# Side-chain substitutions in a nanobody against a DUF29 protein

The target was a DUF29 family protein from Cyanophyceae.

Target sequence: MSWVSILLNYGNTRILLLHLIKQQAENRTTRSWEVSIRNSVREIQRENKRRQAGGYYLAPEELLEILAEAYLNAIDEASLEVEEGRYEAQELEKLVNQEKIINRALTLILPGESS

Starting nanobody, numbered sequentially rather than by an antibody scheme: QVQLQESGGGLVQAGGSLRLSCAASERLDEFFFWGWFRQAPGREREFLAQIGTEGGNRYYAESVKDRTTISRDNAKNTVYLEMNNLNADDTGIYFCAAFRLSGSGSGKVYRYWGQGTQVTVSS

Here is the predicted structure of the unmutated complex.
């Protein structure tokens, strides 16, 4: 079974990144956004978690690549929602930091041990 | 471009400790993550640990997390791997890796690998 089939749920990955983009772009959060983040993280974790052997199907760097690809769709969708569509995607990209957003998503999906 | 060089491999006694270093040819910016992997003969390359270059979490493979530590020294452009209580199953080639986010919405992750260093666990 390919790892792509395990995490082909781009819907949850896209929803997670969408809300992290909105949080950074608008420098705020809402209860609704926090619920969406928690729910999408939970679903991604369920799909990525091995039941019998423990651990995860994907190594963190494989998950990075999935997140980086899903970000392209998430930023387009976020441009329609941030401030009610005030920004085109290219403008929104300049207002947010993709690397920080993807790092935040990775930390949420694989919390690890803080330094 | 980025070149990685591992050191600290060799023969280790069972029950002993492994301490590896990996130096990068240049400073890795905040878009990089360090990784350690290993490959035993006849097996696929196995993730061991990952750490970002500026803060962030340390990630470990479940099979080794209770005896493994990843750390970094940014001033020396170096990442370290420490693993305790070695056994024969830990024999293999240990690879340092760096992964860079491409930035600006490209969606690519660039991977850089060291040459690897042999670790052999003896009784």

All structures and binding effects here are model predictions, and experiments might show otherwise.

## 1. N57K and R111K

The first mutant changed N57 in CDR2, which hydrogen-bonded to the backbone of target P111 and lay against P111, G112 and E113, and R111 in CDR3, which formed a salt bridge with target E65. Predicted affinity was essentially unchanged, and the starting design remained the current lead. K57 hydrogen-bonded to target S114, K111 paired with target E61 and E65, and nanobody K65 gained a salt bridge to target E113. Lysine probably preserved the useful charge at 111.

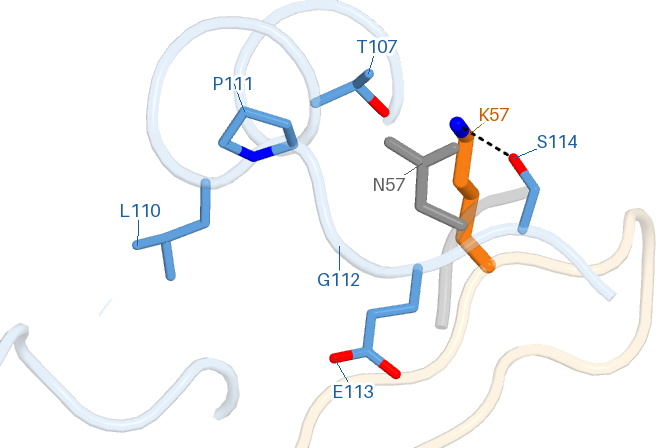
N57K near target P111, G112, E113 and S114, with the old side chain gray, the new one orange and target residues blue. Only one of the repeated predictions is pictured each time, with dashes for its possible hydrogen bonds; some don't hold up in repeat predictions, and the text doesn't count them.

## 2. F33M and R111Y

F33M altered a CDR1 ring resting on target L64, N103 and L106, while R111Y removed the charge facing target E65. Predicted binding was much weaker. No reliable pose emerged, and either substitution could have been responsible.

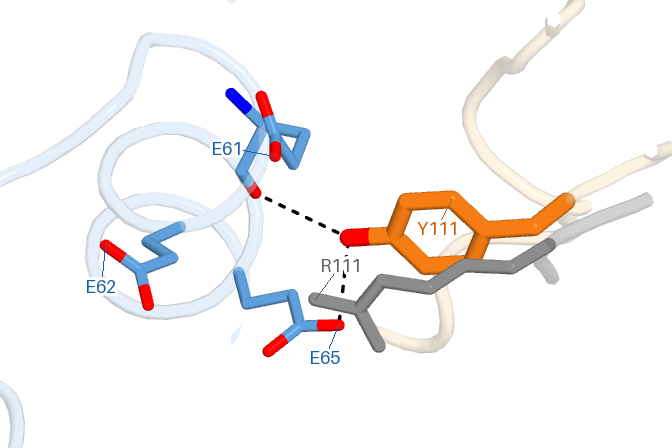
R111Y beside target E61, E62 and E65.

## 3. F31Y

This substitution added a hydroxyl to a CDR1 ring that touched target E99. The predicted effect was strongly negative. The complex could not be modelled with confidence, and the original contact does not explain such sensitivity.

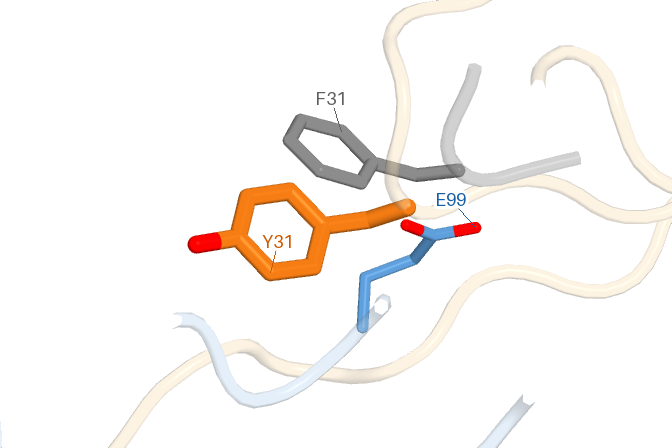
F31Y next to target E99.

## 4. F99I and L101W

In CDR3, F99 lay against target E61, and L101 against target L64, E99 and I102. Replacing them with isoleucine and tryptophan was predicted to weaken binding greatly. The pose became uncertain. Tryptophan may have been too bulky, but the loss of the F99 ring could also have mattered.

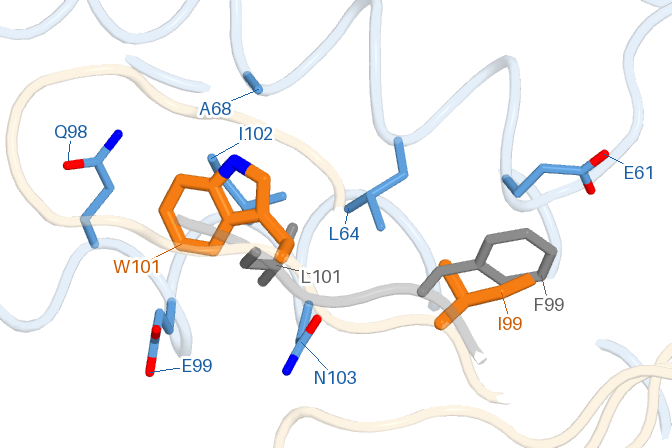
L101W and F99I among target E61, L64, E99 and I102.

## 5. S102F

S102 in CDR3 only grazed target E99. With phenylalanine here, predicted affinity was lower. No dependable pose was found, and so slight an original contact offers little explanation.

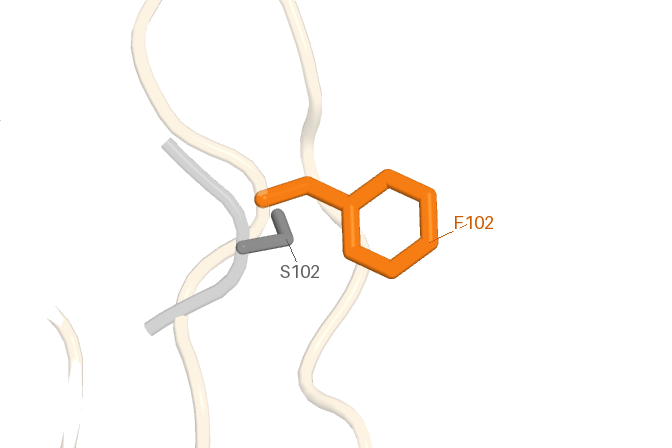
S102F, with no target residue close enough to be drawn.

## 6. F99L

This mutant changed only the CDR3 ring that rested on target E61. The modelled interface deteriorated, leaving no trustworthy pose. Leucine is also hydrophobic, so the flat shape of phenylalanine may have been what suited this position.

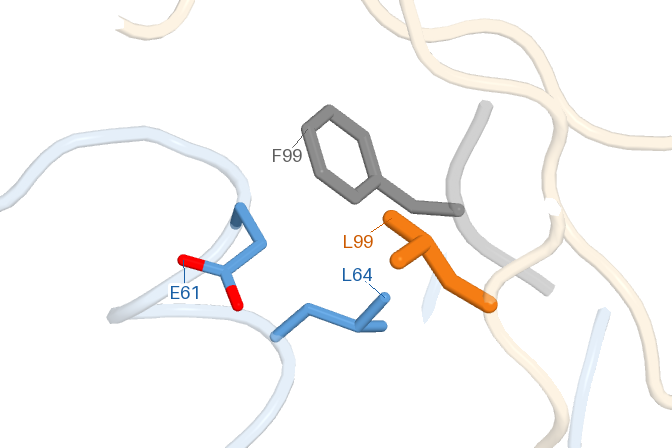
F99L near target E61 and L64.

## 7. N57S

Serine shortened the CDR2 side chain that met target P111, G112 and E113. The predicted effect was about neutral, and the current lead was retained. S57 merely brushed target E113, suggesting that the hydrogen bond to the P111 backbone was dispensable.

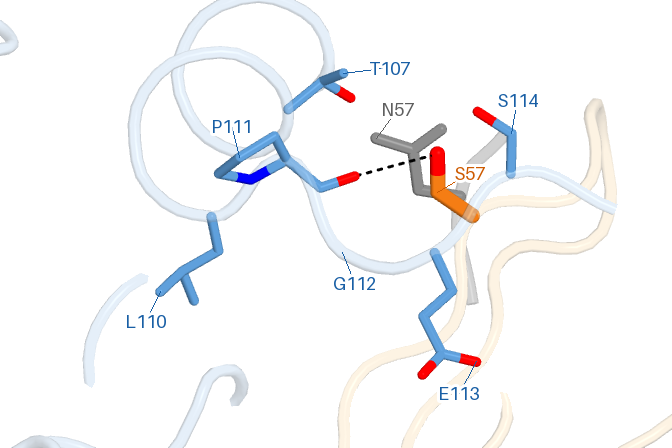
N57S alongside target P111, G112 and E113.

## 8. N57K

Lysine again replaced the asparagine facing target P111 to E113, this time with nanobody R111 intact. Predicted binding was weaker, and the pose was unresolved. A long, charged side chain may fit here less well than a short polar one. R111K might have offset that cost in mutant 1, although it was never tested alone.

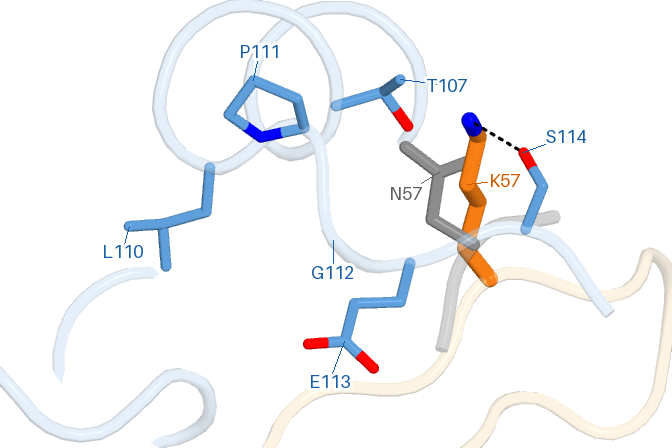
N57K near target P111, G112, E113 and S114.

## 9. G55N

Nanobody G55, in CDR2, had no persistent contact with the target. Asparagine here was predicted to strengthen binding, and the mutant became the current lead. N55 lightly touched target N103, T107 and S115. In CDR1, F32 gained contacts with target L64, E99 and I102, while F33 lost target N103. The benefit may therefore have come partly from a resettling of the neighboring loop.

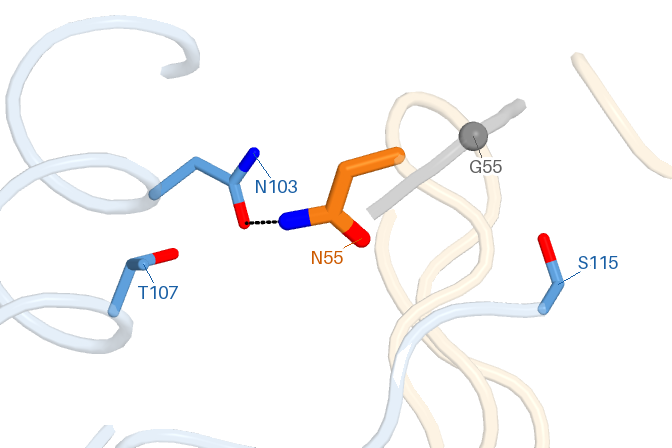
G55N facing target N103, T107 and S115.

## 10. R111L

In the current lead, R111 both lay against target E65 and formed a salt bridge with it. With leucine, predicted affinity was far lower. No credible pose remained. Since lysine had been tolerated in mutant 1, loss of the positive charge was the likely cause.

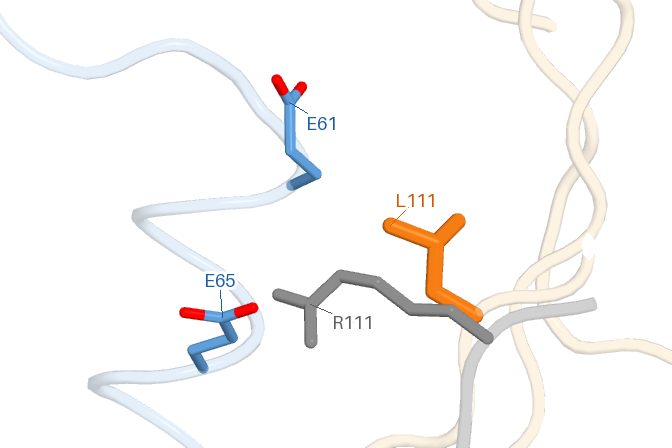
R111L opposite target E61 and E65.

## 11. F33P and R111N

Proline replaced the CDR1 ring contacting target L64 and L106, and asparagine replaced the arginine paired with target E65. The modelled interface deteriorated severely, with no settled pose. Proline may have distorted CDR1, and asparagine could not supply a charge, but their effects were inseparable.

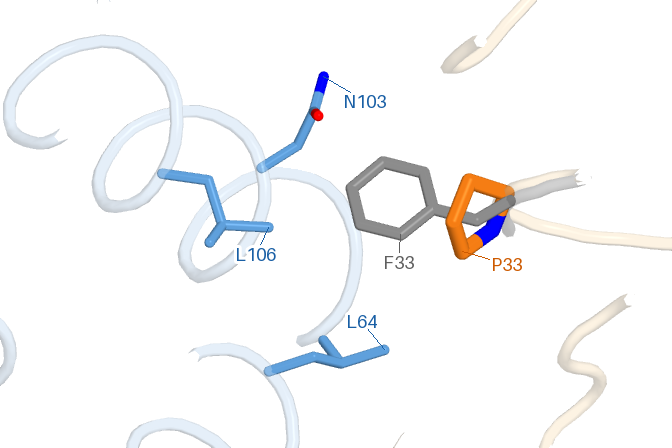
F33P near target L64, N103 and L106, with the mutant laid onto the earlier design's pose.

## 12. Y59G

Y59 in CDR2 packed against target P60, L110 and G112. Removing its side chain had a large negative predicted effect. The nanobody could no longer be placed reliably, probably because glycine left that largely nonpolar surface uncovered and loosened the backbone.

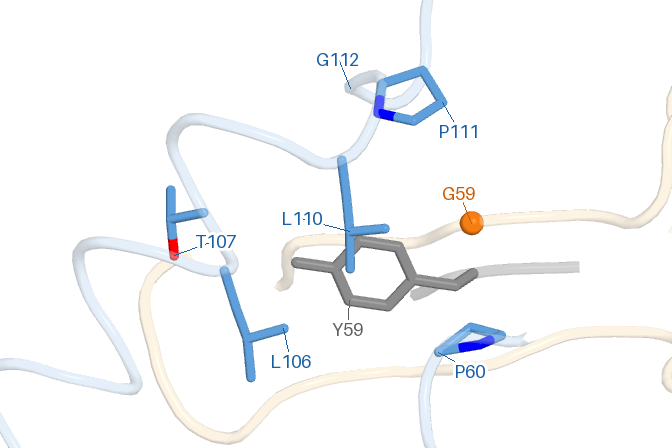
Y59G amid target P60, L106, L110 and G112.

## 13. L101P

This substitution changed the CDR3 leucine nestled against target L64, E99 and I102. Predicted binding was much weaker, and no convincing pose appeared. Proline has less reach and restricts the backbone, so it may have spoiled both the packing and the loop's shape.

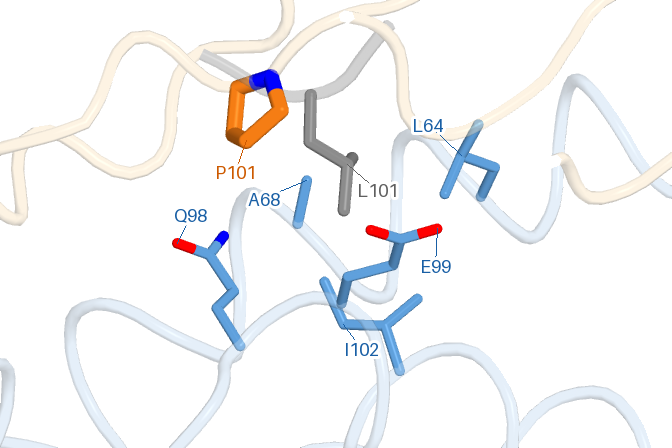
L101P beside target L64, E99 and I102.

## 14. G107I

G107 in CDR3 made only glancing contact with target A68, E69 and L72. Predicted affinity was higher with isoleucine, and G107I joined G55N in the current lead. I107 packed against target A68, Y71, Q98 and I102, apparently covering helical surface that glycine could not reach. The backbones of nanobody G103 and G105 gained hydrogen bonds to target Q98. Elsewhere, nanobody F33 gained target P60, while F32 lost target L106 and Y59 lost target G112.

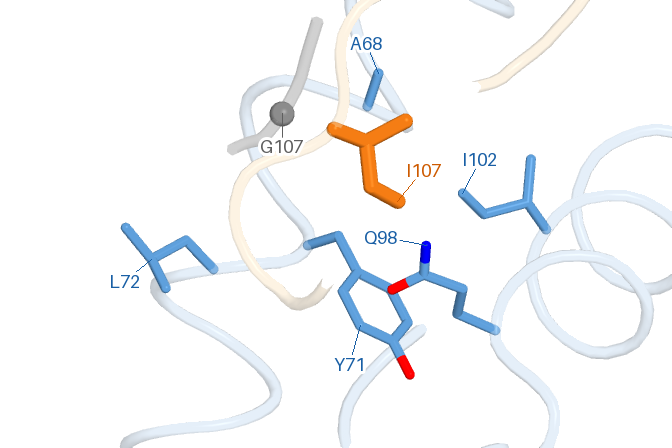
G107I among target A68, Y71, Q98 and I102.

## 15. G52L

G52 in CDR2 had no lasting target contact. Leucine here was predicted to weaken binding sharply. The pose was indeterminate, and although the added bulk may have crowded nearby side chains, the contacts gave no direct explanation.

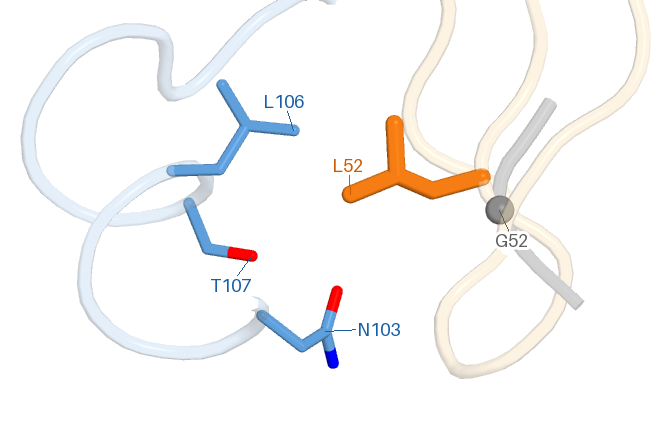
G52L near target N103, L106 and T107.

## 16. F33L

By now, F33 in CDR1 touched target P60, E61, L64 and L106. With leucine in its place, the modelled interface improved, and the substitution was carried forward. L33 kept only P60 and E61, but nanobody Q50 gained packing against target E61 and hydrogen bonds to its side chain and backbone. Nanobody E54 lost target K100, and I107 lost target I102. The smaller residue may have let Q50 approach more closely.

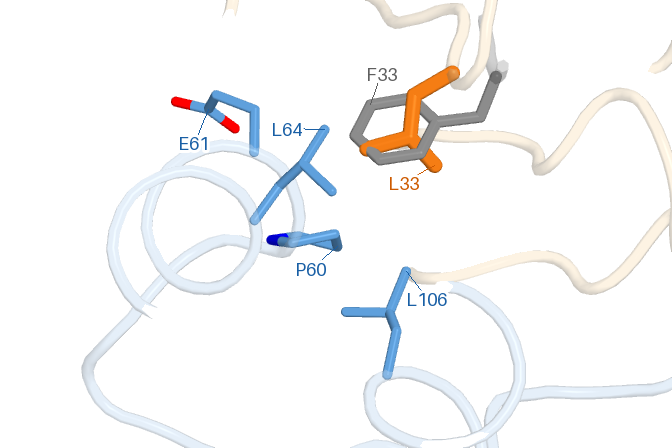
F33L near target P60, E61, L64 and L106.

## 17. F32T and G52L

F32T replaced a CDR1 ring lying against target L64, E99, I102 and N103, while G52L again enlarged a CDR2 position without steady contacts. Predicted binding was stronger, and both substitutions entered the current lead.

T32 retained target L64 and hydrogen-bonded to target E99, whereas L52 only skimmed target N103, L106 and T107. Nanobody L33 gained target L64, Y59 gained target L106, and E54 hydrogen-bonded to target N103. Nanobody N55 lost a hydrogen bond to N103, G105 lost one to target L72, and Q50 no longer packed against target E61.

Because G52L alone had been unfavorable in mutant 15, the smaller residues now at nanobody positions 32 and 33 may have made room for it. F32T was not tested separately, so neither substitution could be credited alone.

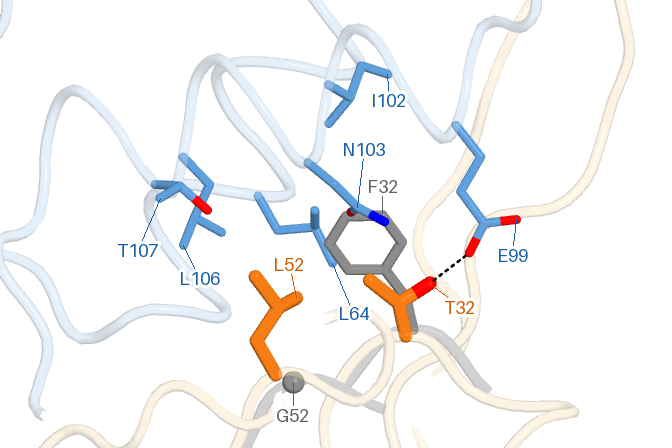
F32T and G52L with target L64, E99, N103, L106 and T107.

## What the predictions favor for this target

The best design overall combined F32T, F33L, G52L, G55N and G107I. Its interface was confidently modelled, and its predicted binding was far stronger than that of the starting nanobody.

Final sequence: QVQLQESGGGLVQAGGSLRLSCAASERLDEFTLWGWFRQAPGREREFLAQILTENGNRYYAESVKDRTTISRDNAKNTVYLEMNNLNADDTGIYFCAAFRLSGSGSIKVYRYWGQGTQVTVSS

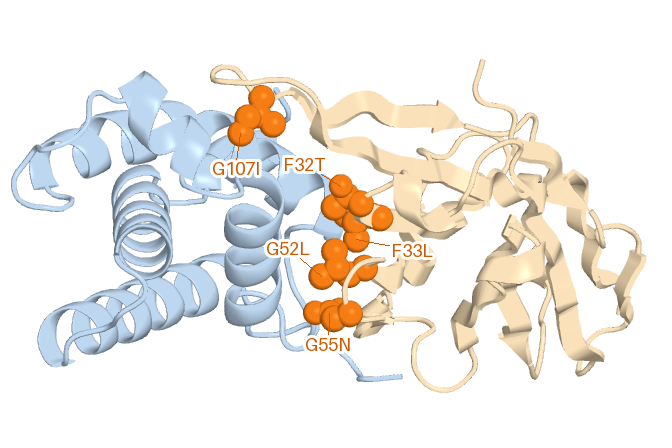
The whole final complex, with the target pale blue, the nanobody pale orange and the side chains that differ from the start shown as orange spheres.

The predictions favored hydrophobic coverage of the target's helices and adjoining loop. Nanobody Y59 covered target P60, L106, L110 and G112, L101 met target L64, E99 and I102, and I107 reached target A68, Y71 and Q98. Phenylalanine was preferred at nanobody position 99, against target E61, and a positive charge at 111, facing target E61 and E65.

Moderate size suited CDR1, with leucine at 33 and, in combination with L52, threonine at 32. Polar nanobody residues supplied hydrogen bonds: Q50 to target E61, E54 to target N103 and N55 to target T107. Position 57 accepted either asparagine or serine.

The predictions argued against neutralizing nanobody position 111, stripping the side chain from 59, or placing proline at 101 or leucine at 99. F31Y, S102F and N57K alone were also disfavored, as was leucine at 52 while both 32 and 33 remained phenylalanine.